Replacements in a minibinder against CcmA

The target is the cell shape determination protein CcmA from Spirochaetota.

Target sequence: MANLLENYYNNKKIKTILGKNTNFNGDLSFRDSLKINGTYIGNINATGLLVIGENATVQANIKAKSIVIYGTVKGDINAEERVEMLPICKVQGNVKAKKIKISDGVVFNGRCEIIKGQ

Starting binder: MNKFRIRFKEELPPGKYILRIDDKVIPIDPDTPATVDIETEEQTIDDLNFLNEDGTPPAKEVPQKLTIE

A model of the two together, with the target as the first chain:
């Protein structure tokens, strides 16, 4: 079933992609959309869409508007809107969002918190 | 054309550093925040690393607060 996050990714609204040879340890902030395919340790603070690519290994606390996960994440994930865990992804940590999709075949170890607004 | 800016937000410990962005090497002055403006027709940065001037990785304690705008 197609959704908003899938439409963003398929329409290539990703402004910047960090490739598999990128290796960063620290705090990353971005305003628009970002895809990470490399190795990242630290904190990620974003206002748009974050895509964790299939080859990515991310050990971070993540804040973004929406997050799509194909790869491996260890840490807490806080989205304003939506988190989508796609097949083959591995997530260890707590996930907080208004909507959370977990596809078949996801390895997820943690807690999910659905935020309901009024 | 993709345009983005990379900015360091903190003072770095004394030393000489570089930011390597694919085939481009940019010296980073620890005494003042550095801003790098990048224009490319490509959407992808294959290699982005913050390094000592000699190309070795900095100590883990060196802060690498990076904003991509």
């Amino acid at each position: 079933m197609a959704n908003l996050l899938e439409n963003y990714y398929n329409n290539k609204k990703i402004k910047t992609i960090l490739g598999k040879n990128t290796n960063f340890n620290g705090d990353l902030s971005f305003r628009d959309s970002l895809k990470i395919n490399g190795t990242y340790i630290g904190n990620i603070n974003a206002t748009g869409l974050l895509v964790i690519g299939e080859n990515a290994t991310v050990q971070a606390n993540i804040k973004a508007k929406s997050i799509v996960i194909y790869g491996t994440v260890k840490g807490d994930i806080n989205a304003e809107e939506r988190v989508e865990m796609l097949p083959i992804c591995k997530v260890q940590g707590n996930v907080k969002a208004k909507k959370i999709k977990i596809s078949d075949g996801v390895v997820f170890n943690g807690r999910c918190e659905i935020i309901k607004g009024q | 054309m993709n345009k983005f800016r990379i900015r360091f937000k903190e003072e770095l410990p004394p030393g000489k550093y570089i930011l390597r962005i694919d085939d481009k090497v940019i010296p980073i002055d620890p005494d003042t925040p550095a801003t790098v403006d990048i224009e490319t027709e490509e959407q992808t940065i294959d290699d982005l690393n913050f390094l000592n001037e000699d190309g070795t990785p900095p100590a883990k304690e060196v802060p690498q607060k990076l904003t991509i705008e």

All structures and outcomes here are computed, not measured by experiment.

1. Does L to R at position 66 of the binder help or hurt? Result: It is predicted to hurt. In the starting design, our baseline, L66 lies in the binder's last strand, resting on target F24 and pairing its backbone with target D27 and S29. The variant cannot be placed reliably, but a charged side chain probably suits that aromatic neighbour less well.

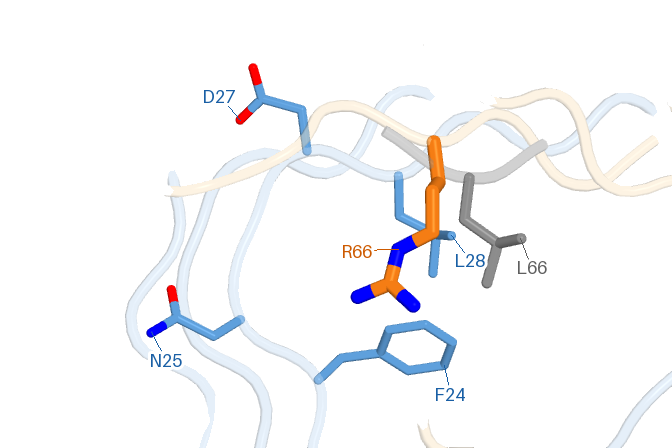
L to R at position 66 near target F24, D27 and L28, with the old side chain gray, the new one orange and target residues blue. The close-ups each come from a single predicted structure, whose polar contacts are dashed; the text follows the consensus of the predictions, so the two can differ.

2. Does L to T at position 48 make the binder stick better? Result: No, predicted binding worsens. Binder L48, a strand residue, touches target T22 and hydrogen-bonds to it through its backbone. The variant's position is uncertain; smaller, more polar threonine may cover this spot poorly.

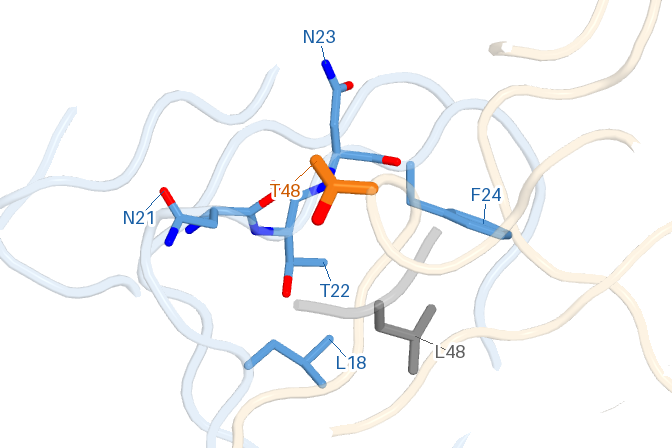
L to T at position 48, laid onto the earlier pose, near target L18, T22 and F24.

3. Tighter or looser binding after L to D at position 48 and L to Y at position 66? Result: Looser, as modelled. The leucines that meet target T22 and F24 give way to a charge and a bulky ring. No dependable binding arrangement emerges, and the two effects cannot be separated.

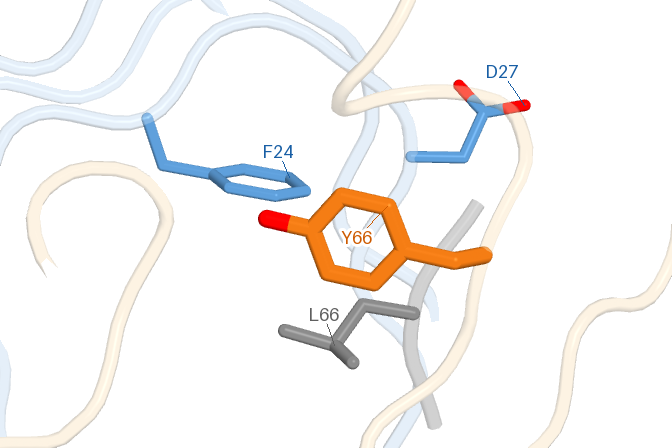
L to Y at position 66, laid onto the earlier pose, near target F24 and D27.

4. With L to S at position 66 and E to S at position 69, does the binder hold on more tightly? Result: Seemingly not; its predicted grip loosens. Binder E69, the last residue, bonds to target K15 through its backbone, which serine could also do. That casts suspicion on losing L66's contact with target F24, but the replacements come together and the new contacts are unknown.

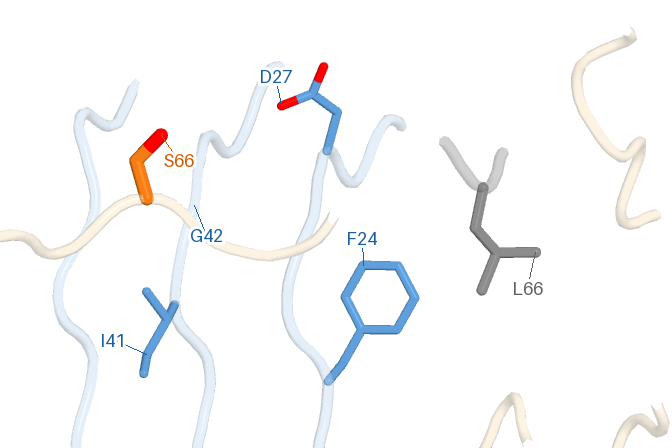
L to S at position 66, laid onto the earlier pose, near target F24 and D27.

5. Does T to S at position 44 give the target a stronger partner? Result: Yes, a far stronger one is predicted, and it becomes the baseline. Binder loop residue T44 rests on target I17, which serine only grazes. Elsewhere, binder N2 and N49 gain hydrogen bonds to target T16 and N21, and binder K9 forms a salt bridge with target D27, although binder Q64 and T67 each lose a contact. Removing a methyl group may let the binder settle differently.

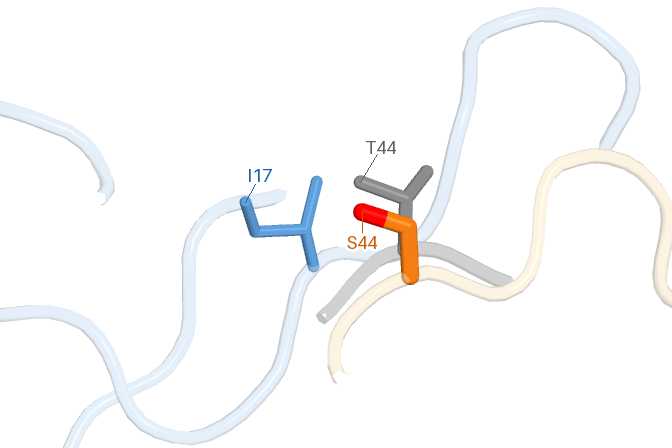
T to S at position 44 beside target I17.

6. Do Q to S at position 43 and D to S at position 46 help or hurt? Result: They hurt the prediction greatly. In the same binder loop, Q43 bonds to the backbone of target I14 and lies against I17, while D46 bonds to target N21. Serine may be too short for these roles, though no trustworthy model of the complex shows which matters.

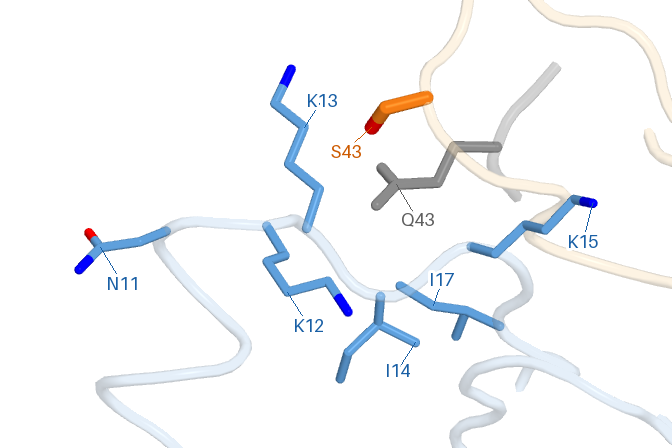
Q to S at position 43 near target I14, K15 and I17.

7. Do P to R at position 63 and Q to M at position 64 make the binder stick better? Result: Yes, predicted binding improves, and both join the baseline. Binder P63, in a loop, hardly reaches target N25 and G26, whereas arginine settles against G26. On the adjoining strand, methionine keeps glutamine's contact with target F24 and its backbone pairing with target N25 and D27. A nonpolar chain plausibly suits F24, but neither replacement can be credited alone.

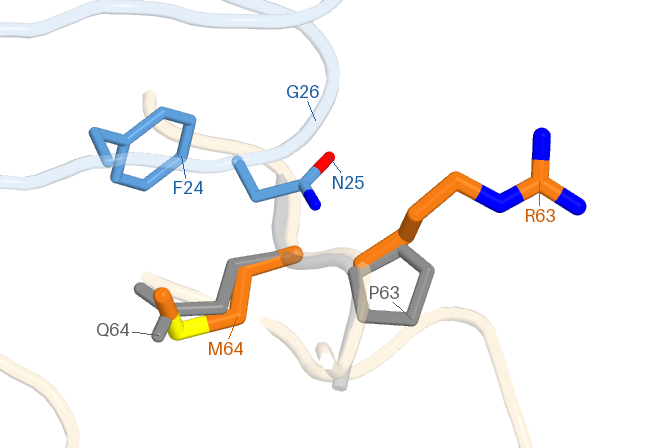
P to R at position 63 and Q to M at position 64 near target F24, N25 and G26.

8. Tighter or looser after Q to E at position 43 and E to K at position 61? Result: Neither, really, in the prediction, so the baseline stays. Binder E43 gains a salt bridge with target K13 but loses glutamine's bond to target I14 and its packing on I17. Binder loop residue 61 still bonds to target N25, now through its backbone. Gains and losses may cancel.

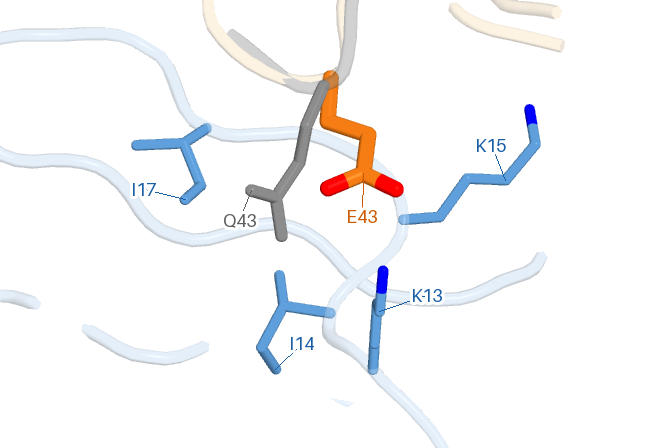
Q to E at position 43 near target K13, I14 and I17.

9. With D to G at position 47, does the binder hold on more tightly? Result: Seemingly yes, as modelled, and this becomes the baseline. Binder loop residue D47 lies against target N21, while glycine just brushes target N21 and T22. Binder K60 and R63 gain contacts with target N25, as binder D46, L48 and E61 each lose one with the target. Glycine's flexibility may allow a better fit.

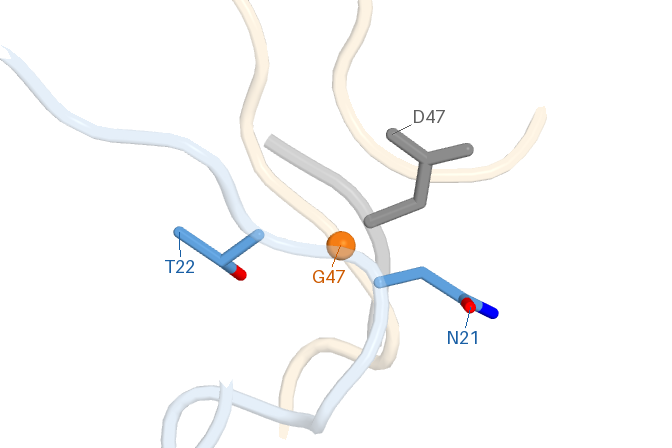
D to G at position 47 near target N21 and T22.

10. Does M to F at position 64 give the target a stronger partner? Result: No, a weaker one is predicted. Both binder residues touch target F24 and pair with the backbone of target N25 and D27, so the contacts do not explain the drop. A rigid ring may fit less comfortably than a flexible chain.

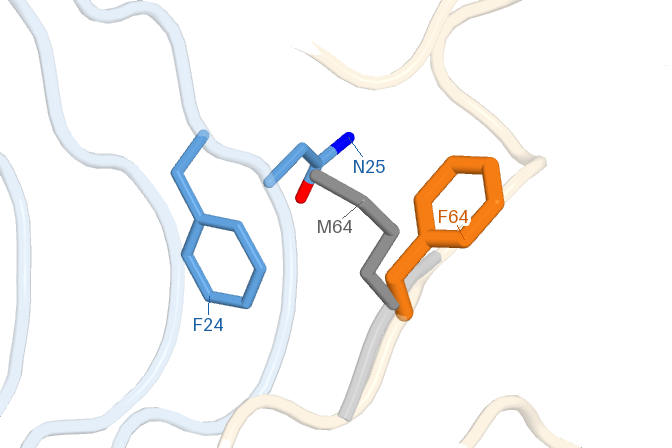
M to F at position 64 near target F24 and N25.

11. Does F to Y at position 4 help or hurt? Result: Neither, by prediction, and the baseline stays. F4, in the binder's first strand, covers target T16 and L18. Tyrosine keeps only the T16 contact, yet the added hydroxyl appears to be tolerated.

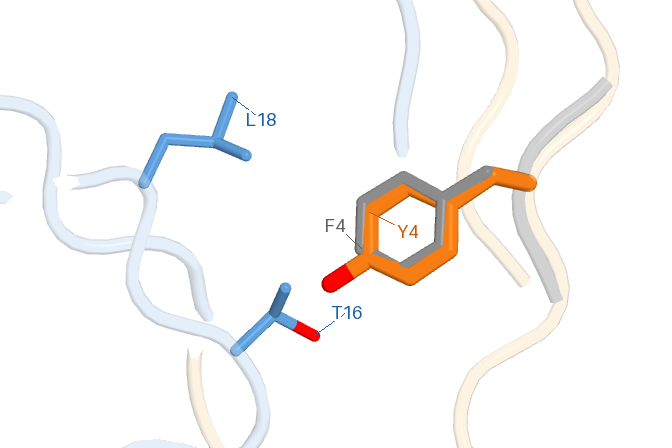
F to Y at position 4 near target T16 and L18.

12. Do N to E at position 2 and I to L at position 45 make the binder stick better? Result: No, predicted binding is much worse. In the binder's first strand, E2 still bonds to target T16 but loses asparagine's bond to the backbone of target K15, probably because glutamate's side chain cannot donate one. In the loop, binder L45 keeps backbone pairing with target I17 and G19 and adds contact with L18, but binder D46 loses its pairing with target N21. Either replacement could be responsible.

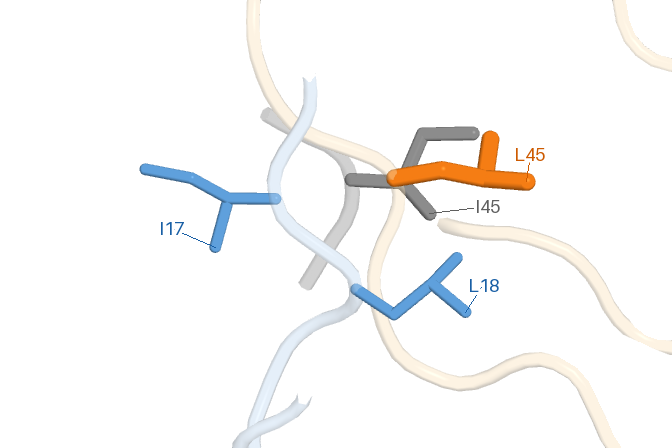
I to L at position 45 near target I17 and L18.

13. Tighter or looser after N to L at position 49? Result: Much looser, as computed. Binder strand residue N49 hydrogen-bonds to the backbone of target N21 and N23, and to the N23 side chain. Leucine merely leans on N23, and binder K60 and R63 also lose bonds to target N25. This polar patch appears to need a hydrogen-bonding partner.

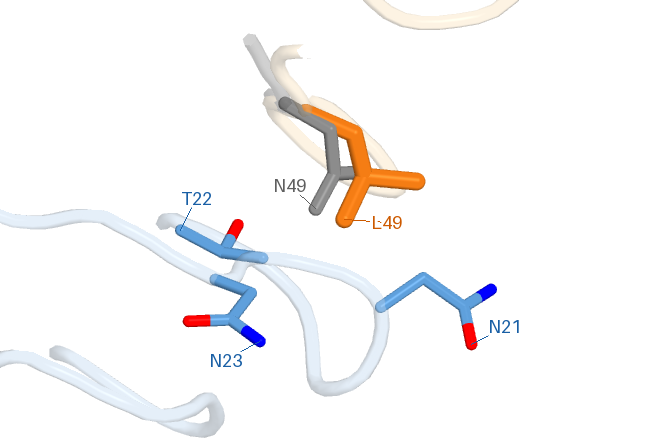
N to L at position 49 near target N21, T22 and N23.

14. With D to N at position 46, does the binder hold on more tightly? Result: Seemingly not; its predicted grip stays similar, and the baseline is kept. Binder N46 retains backbone pairing with target N21 but loses aspartate's other contacts there, suggesting that the pairing matters more than the charge.

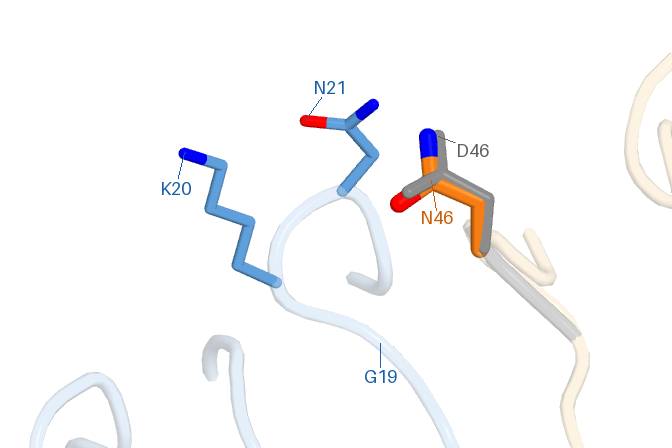
D to N at position 46 near target G19, K20 and N21.

15. Does F to R at position 4 give the target a stronger partner? Result: No, a far weaker one is predicted. Binder R4 gives up contact with target L18 and bonds to target K15 and T16, while binder M1 and N2 lose their bonds to that pair. Since tyrosine loses L18 harmlessly, displacing these bonds is the likelier cause.

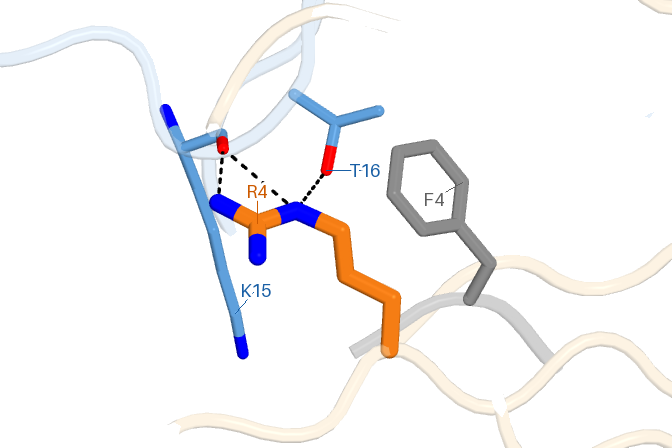
F to R at position 4 near target K15 and T16, with the old binder laid onto the new pose.

16. Do F to H at position 4 and I to V at position 45 help or hurt? Result: They are predicted to hurt greatly. Binder H4 leaves target L18, touches K15 and bonds to T16, and binder M1 and N2 again lose their bonds. Binder V45 keeps its backbone pairing and touches target L18. The echo of round 15 points to histidine, but valine may contribute.

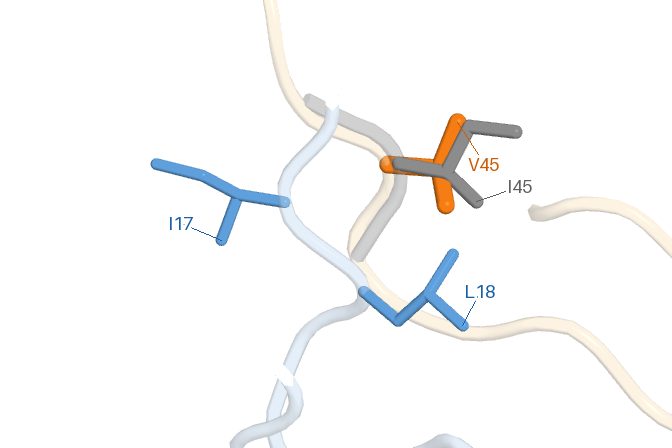
I to V at position 45 near target I17 and L18.

The best design is the baseline from round 9, predicted to bind far better than the start. It carries T to S at position 44, D to G at position 47, P to R at position 63 and Q to M at position 64.

Final binder: MNKFRIRFKEELPPGKYILRIDDKVIPIDPDTPATVDIETEEQSIDGLNFLNEDGTPPAKEVRMKLTIE

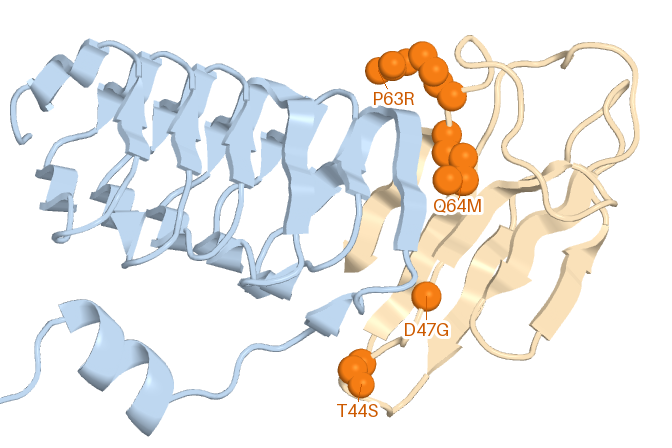
The whole final complex, with the target pale blue, the binder pale orange and side chains that differ from the start as orange spheres.

The predictions favor a binder that pairs its backbone with two stretches of the target: binder positions 43 to 48 along target I17 to N23, and binder 64 to 68 along target N25 to S29. In the first stretch they favor small S44 and G47, with D or N at 46. In the second they favor nonpolar side chains, M64 and L66 against target F24 and I68 against target L28 and L34, with R63 just before them reaching target N25 and D27.

They also favor hydrogen-bonding asparagines at binder positions 2 and 49, leucine at 48, and F or Y at 4. Single replacements to avoid are arginine at 4 or 66, threonine at 48, leucine at 49 and phenylalanine at 64. Keeping N2, Q43 and I45 is prudent, although their replacements appear only in pairs.